# Substitutions at a minibinder's interface with a HEPN domain protein

The target is a RiboL-PSP-HEPN domain-containing protein from Cytophagales.

Target sequence: MTTVVDKLFVEHGELIKYLEEKKEISMKVFVEENFKKNILLCIASLFEYRITSILTNFVDRIGNKSIKLNNFVYSGAISRKYHTLFEWETPNANKFFAFFGDEFKVDMKQKVKTSEELDKSIKAFLQLGQQRNLLVHQNFGEQFIEKTADELYKEYKTADNFIKFIEEEINK

Starting minibinder: SDEELDAEIKRLLKEKLLKFFRAVQKAAILLQHMAKHPGDEGKRAEQQEAAAELEQAQEEFQSVKAQFKARVAEQKRREAQ

Predicted structure:
Amino acid sequence: MTTVVDKLFVEHGELIKYLEEKKEISMKVFVEENFKKNILLCIASLFEYRITSILTNFVDRIGNKSIKLNNFVYSGAISRKYHTLFEWETPNANKFFAFFGDEFKVDMKQKVKTSEELDKSIKAFLQLGQQRNLLVHQNFGEQFIEKTADELYKEYKTADNFIKFIEEEINK
Amino acid sequence: SDEELDAEIKRLLKEKLLKFFRAVQKAAILLQHMAKHPGDEGKRAEQQEAAAELEQAQEEFQSVKAQFKARVAEQKRREAQ
Repeated sequence: MTTVVDKLFVEHGELIKYLEEKKEISMKVFVEENFKKNILLCIASLFEYRITSILTNFVDRIGNKSIKLNNFVYSGAISRKYHTLFEWETPNANKFFAFFGDEFKVDMKQKVKTSEELDKSIKAFLQLGQQRNLLVHQNFGEQFIEKTADELYKEYKTADNFIKFIEEEINK
Repeated sequence: SDEELDAEIKRLLKEKLLKFFRAVQKAAILLQHMAKHPGDEGKRAEQQEAAAELEQAQEEFQSVKAQFKARVAEQKRREAQ
């Protein structure tokens, strides 16, 4: 499925190519800087929305249409809790896994240990979140995203595998 | 003139790009609101409107980008002579 992140990246690549060929250096810098910021904004928003949706769908499915239980979990554990679900400066999602109990955490740690692809996807996800957090703390005009749009997009595609993994494991 | 045409297309490109970014940001803000307020359906109509605005802004930007591409192709033809 094509996301806003995919749309931004495609539009960026084509435009940068033409600006280089026309030798529009000043416009190229402007375009690159603004695309990077918007790509990162969209990645962060999309990941927050998708993980929150996975959690609410999980609650809806397990709660068996118990409105009071669902609302208690929505407001107590999900609403405005996204950024607390992860330790963004670590290379692992163990904090997130622990919310589902020690047995789940142990099982997930073993899967990460035996899958280089999963380990890379978790690290990519956390690095994107950390990059977004740093951007909030910094003056946008002076300190900007060091990664290129290509690097951000590659990390986004890798991190998306972690989102899919979460959805699969929670729905088991 | 070629110089005037190139300048106008560059102006339009920046204008439509900024419009595209504004539509993107509006969509992202609405996603963040929906994520922070699970179960709240009150923003559904706004989300649909933002999606339509984004699609329109992207189409307008793509149209000007195609014009810019044509100017690049013209420049390449002249330089190859």

Every structure and every statement about binding here comes from computation, not from experiment.

## The first helix and the loop beyond it

The first variant is A28G+L31F+M34I, late in the binder's first helix, where A28 rests on target L41, and L31 and M34 both lie against target Y49. The combination is predicted to destabilize the complex severely. No reliable binding mode emerges, so contacts cannot explain the loss, although glycine and β-branched isoleucine may weaken the helix.

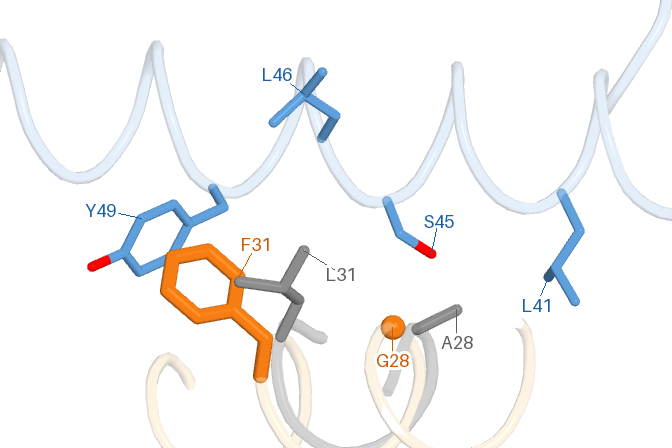
L31F and A28G, overlaid on the earlier pose near target L41, S45, L46 and Y49, with old side chains gray, new ones orange and target residues blue. These views use one predicted model apiece and draw its polar contacts as dashes; the description keeps to bonds found in a majority of the models.

R22I changes a first-helix residue that has no persistent contact with the target. It is expected to enhance affinity, and this variant becomes the working design. Isoleucine finds no partner either, so the contacts leave the gain unexplained.

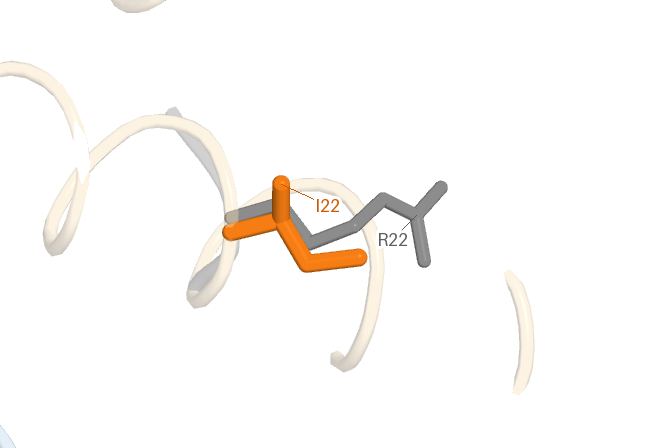
R22I, with no target residue near enough to draw.

In A28L+Q32R+F61L, the original A28 touches target L41, both its backbone and Q32 hydrogen-bond to target S45, and F61 on the second helix covers target E11 and L15. Predicted affinity falls sharply. L28 meets target C42 and S45, and R32 adds a salt bridge to target E48, but L61 disengages. Binder L31 also leaves target S45 and L46, and M34 leaves target Y49, so lost packing may outweigh the new charge pair.

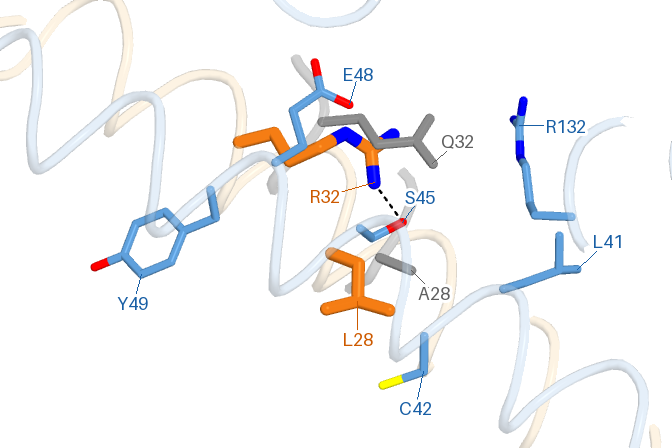
Q32R and A28L among target L41, C42, S45, E48 and Y49.

K10H+F21L+A28L again replaces the alanine beside target L41 and S45. It also removes K10, which pairs with target E24 and touches M27, and F21, which nestles among target L8, N34, F35 and N38. This set is predicted to be very damaging. The binder cannot be placed with confidence, and no single substitution can be blamed.

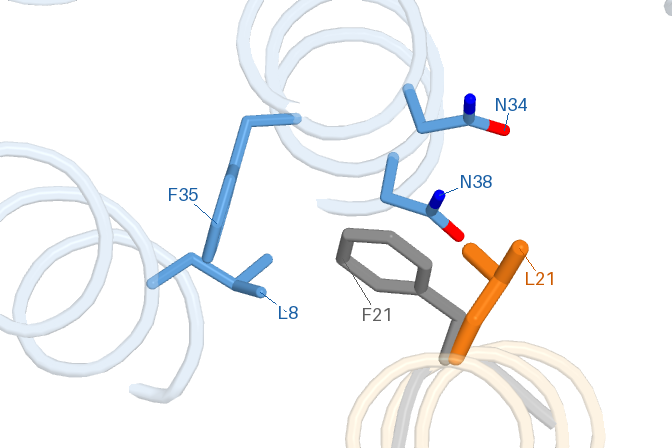
F21L, overlaid on the earlier pose beside target L8, N34, F35 and N38.

K16Y+A28L+P38V combines the same change at A28 with replacements for K16, which has no lasting partner, and loop residue P38, which sits against target T56, Y74 and S79. The variant is predicted to stabilize the complex, and all three substitutions join R22I in the working design.

The binder shifts, bringing Y16 onto target L15 and Y18, and L28 onto target L41 and C42. V38 lies against target Y49, T52 and S53, with a backbone hydrogen bond to target Y74. Binder D6 and K10 lose their salt bridges, while L13 gains target L19 and K22. Broader hydrophobic packing probably explains the benefit, though the credit cannot be divided. Leucine evidently can fit at position 28, depending on what accompanies it.

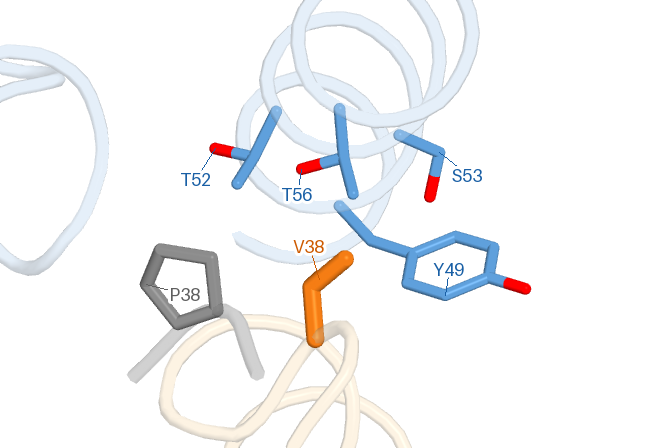
P38V near target Y49, T52, S53 and T56, with the old binder overlaid on the new pose.

L17E puts a charge into the first helix where leucine touches target M27 and V31. It is predicted to be tolerated, without a gain, and is not kept. E17 retains both partners and adds target L15, although binder F21 slips off target V31 and F35. Glutamate's methylene groups may supply some of leucine's packing.

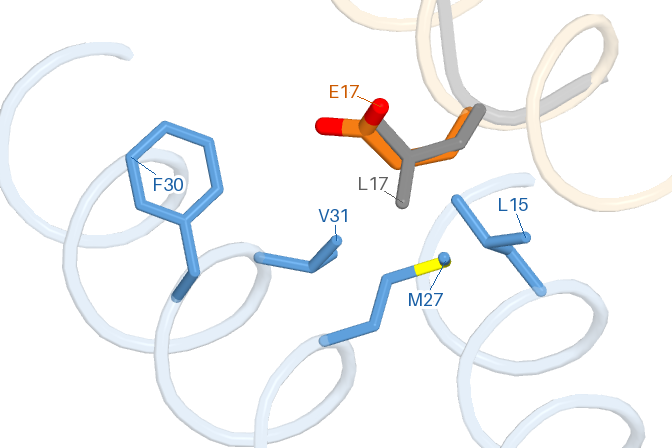
L17E beside target L15, M27, F30 and V31.

## Around target Y49, V4 and L8

Before M34L+V38N+F61N, M34 leans on target Y49, V38 on target Y49, T52 and S53, and F61 on target E11. Expected affinity hardly moves, and the working design stays. L34 holds the same tyrosine, N38 hydrogen-bonds to target S53 and keeps the backbone bond to Y74, and N61 only grazes target E11. The loop site seems polar enough for an amide, and the ring at 61 looks dispensable.

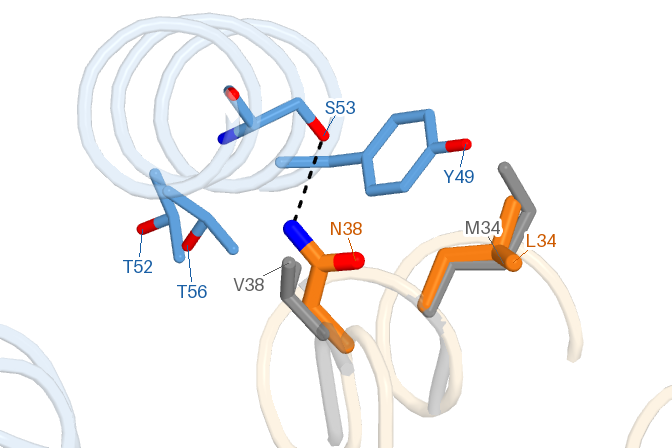
V38N and M34L against target Y49, T52, S53 and T56.

A27F+L28F+M34I enlarges A27, which just brushes target V4 and L8, and L28, which covers target L41 and C42, while replacing the methionine on target Y49. Together they are expected to reduce affinity. All three new side chains contact those same partners, F27 more fully, but binder A35 loses target S45. Two adjacent rings may hinder the helix from seating, or isoleucine may suit position 34 poorly.

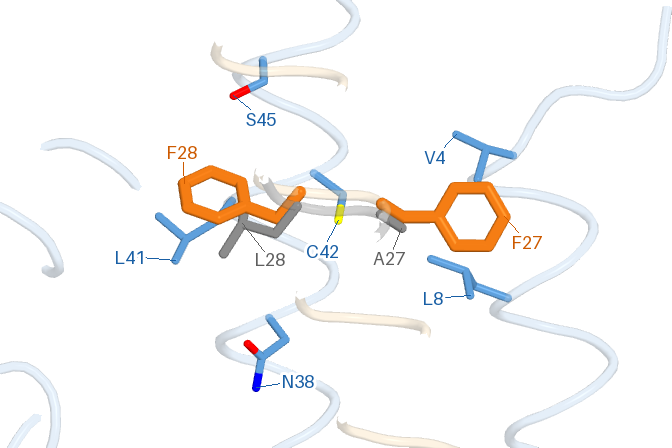
L28F and A27F near target V4, L8, N38, L41, C42 and S45.

A27T alone makes a smaller change to the alanine bordering target V4 and L8. The predicted effect is neutral, so alanine remains. Threonine makes fuller contact with both residues, but perhaps buries too little surface to matter.

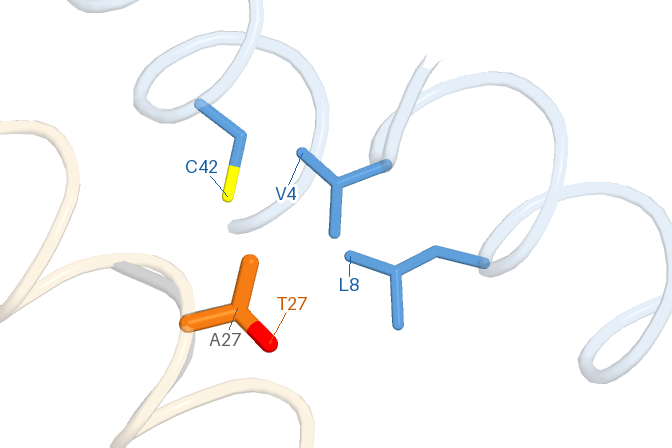
A27T beside target V4, L8 and C42.

On the second helix, L54D replaces a leucine that only skims target V4. Modelled stability is essentially unchanged, and the substitution is set aside. Aspartate has no regular partner, and binder F21 and V24 lose target F35 and L8, respectively. Position 54 appears peripheral enough to accept a charge.

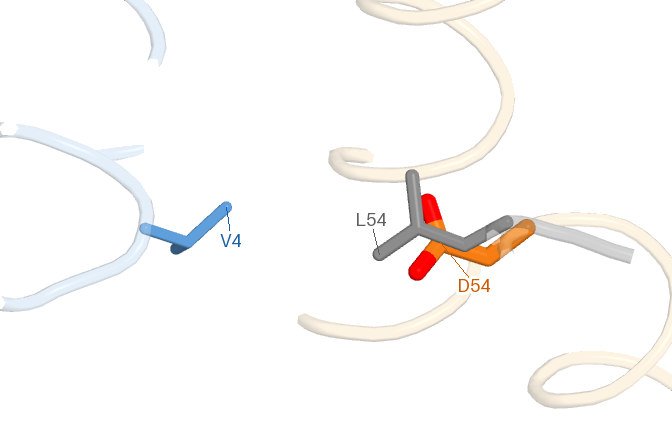
L54D next to target V4.

V38I adds one carbon to the loop valine, which contacts target Y49, T52 and S53 and bonds through its backbone to target Y74. This is predicted to be tolerated but brings no advantage, so valine stays. Isoleucine reproduces every contact, suggesting that valine already covers the useful surface.

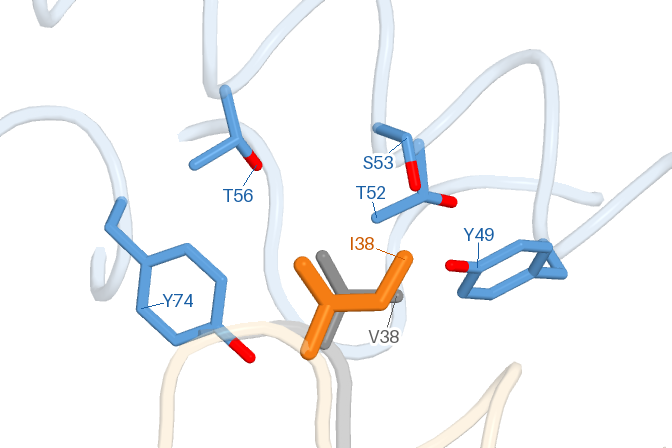
V38I among target Y49, T52, S53, T56 and Y74.

## Around target L15, Y18 and V31

Y16R+A27G+Q32K removes the tyrosine from target L15 and Y18 and alters two light contacts, A27 with target V4 and L8, and Q32 with target S45. A large loss of affinity is expected. R16 and G27 hold on to nothing, K32 merely brushes target S45 and E48, and binder K69 and Q75 lose their polar links to target E14 and K22. Uncovering the hydrophobic patch is a plausible cause, but glycine in the helix or the new lysine could contribute.

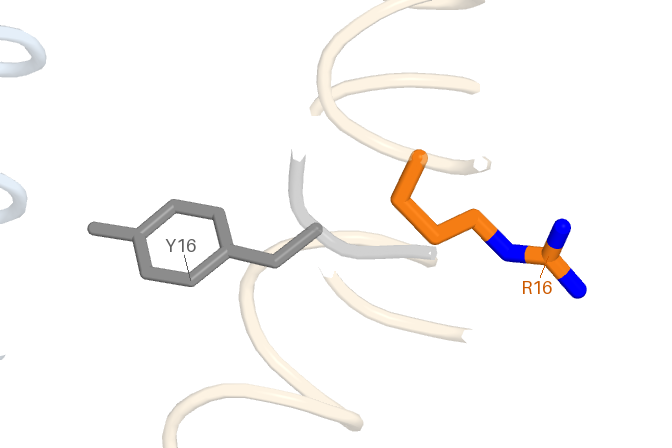
Y16R, with the old binder overlaid on the new pose and no target residue near enough to draw.

Near the end of the second helix, K76P replaces a lysine salt-bridged to target E21. The complex is predicted to be about as stable as before, and proline is not adopted. P76 makes no lasting contact. An exposed salt bridge is probably worth little here, and proline may do limited harm so close to the terminus.

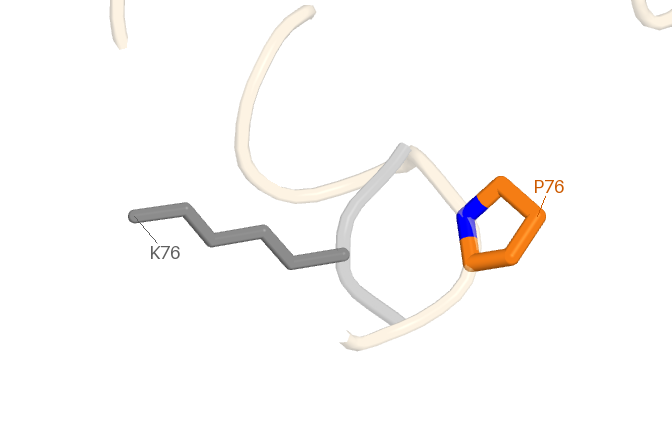
K76P, with the old binder overlaid on the new pose and no target residue within drawing range.

F21L+K69Q+Q75E involves both helices. F21 lies on target V31, N34 and F35, K69 pairs with target E14 and touches Y18, and Q75 hydrogen-bonds to target K22. Predicted affinity holds level, leaving the working design unchanged. L21 settles on target F30 and N34, Q69 hydrogen-bonds to target Y18, and E75 forms a salt bridge with target K22. Each position trades one interaction for another, which may explain the balance.

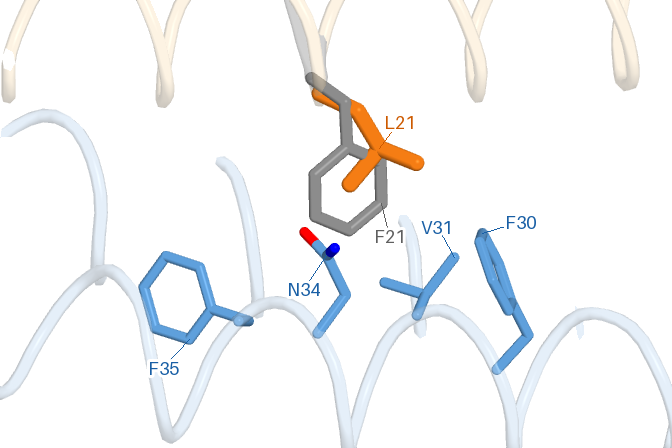
F21L against target F30, V31, N34 and F35.

Three aromatic residues change in Y16D+F21S+F68Y: Y16 on target L15 and Y18, F21 on target V31, N34 and F35, and second-helix F68 on target Y18. The variant is predicted to destabilize the complex greatly. Y68 reaches target L15 as well as Y18, but D16 and S21 both fall out of contact. These short polar side chains probably cannot replace the lost nonpolar packing, though their separate costs are unknown.

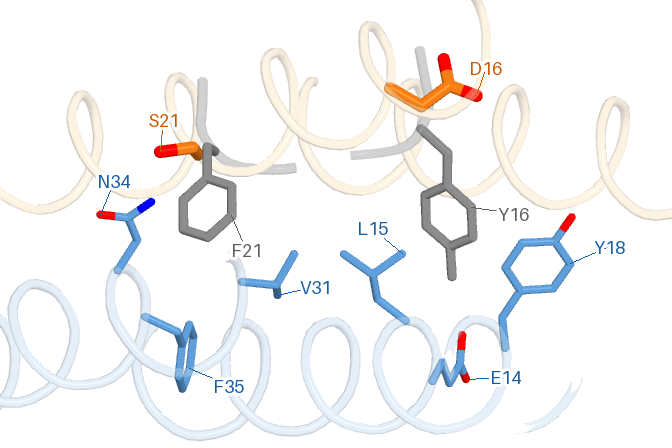
F21S and Y16D near target E14, L15, Y18, V31, N34 and F35.

Y16L+M34R+F61N replaces the tyrosine on target L15 and Y18, the methionine on target Y49 and the phenylalanine on target E11. The set is predicted to be tolerated with no benefit, and is not carried forward. L16 keeps both partners, R34 still lies along target Y49, and N61 scarcely reaches target E11. Set beside the arginine and aspartate variants at position 16, this suggests that hydrophobicity matters more there than an aromatic ring.

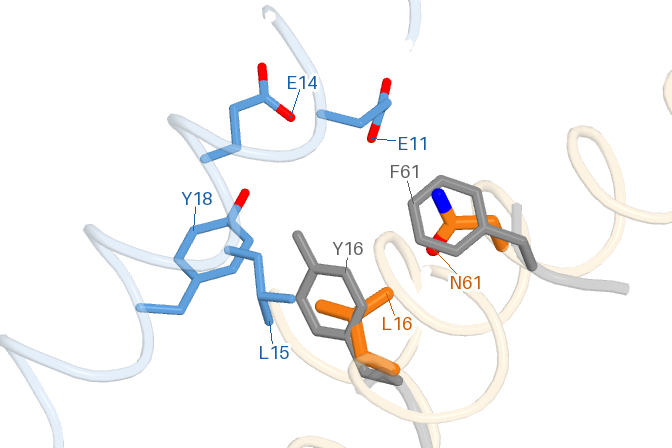
Y16L and F61N beside target E11, E14, L15 and Y18.

## The interface as a whole

The best design overall carries K16Y+R22I+A28L+P38V. Its interface is modelled with confidence, and it is expected to bind more tightly than the starting minibinder.

Final sequence: SDEELDAEIKRLLKEYLLKFFIAVQKALILLQHMAKHVGDEGKRAEQQEAAAELEQAQEEFQSVKAQFKARVAEQKRREAQ

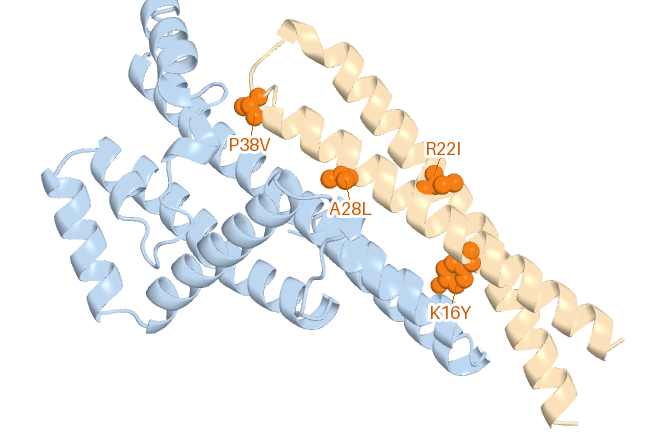
The whole complex, with the target pale blue, the binder pale orange and the side chains of K16Y, R22I, A28L and P38V as orange spheres.

The predictions favor a long hydrophobic face on the binder's first helix. Position 16 suits tyrosine or leucine over target L15 and Y18, and position 21 suits phenylalanine, or in some combinations leucine, near target N34. Leucine at 28 covers target L41 and C42, although it appears in an improved design only alongside Y16 and V38. Binder L13, F20, V24 and L31 complete this face, and isoleucine is favored over arginine at 22 despite lying outside it.

In the binder's loop, valine, isoleucine or asparagine can serve at 38, each keeping the backbone bond to target Y74. At 34, methionine, leucine or arginine can lie along target Y49. The second helix offers mostly polar partners to target E11, E14, E21 and K22, and binder positions 54, 61, 69, 75 and 76 appear forgiving.

The predictions argue against combinations that put a charge at 16, serine at 21, glycine at 27 or 28, or phenylalanine at both. Isoleucine at 34 and a positive charge at 32 likewise occur only in variants predicted to be weaker. All these warnings come from grouped substitutions, so they mark risks and do not establish individual causes.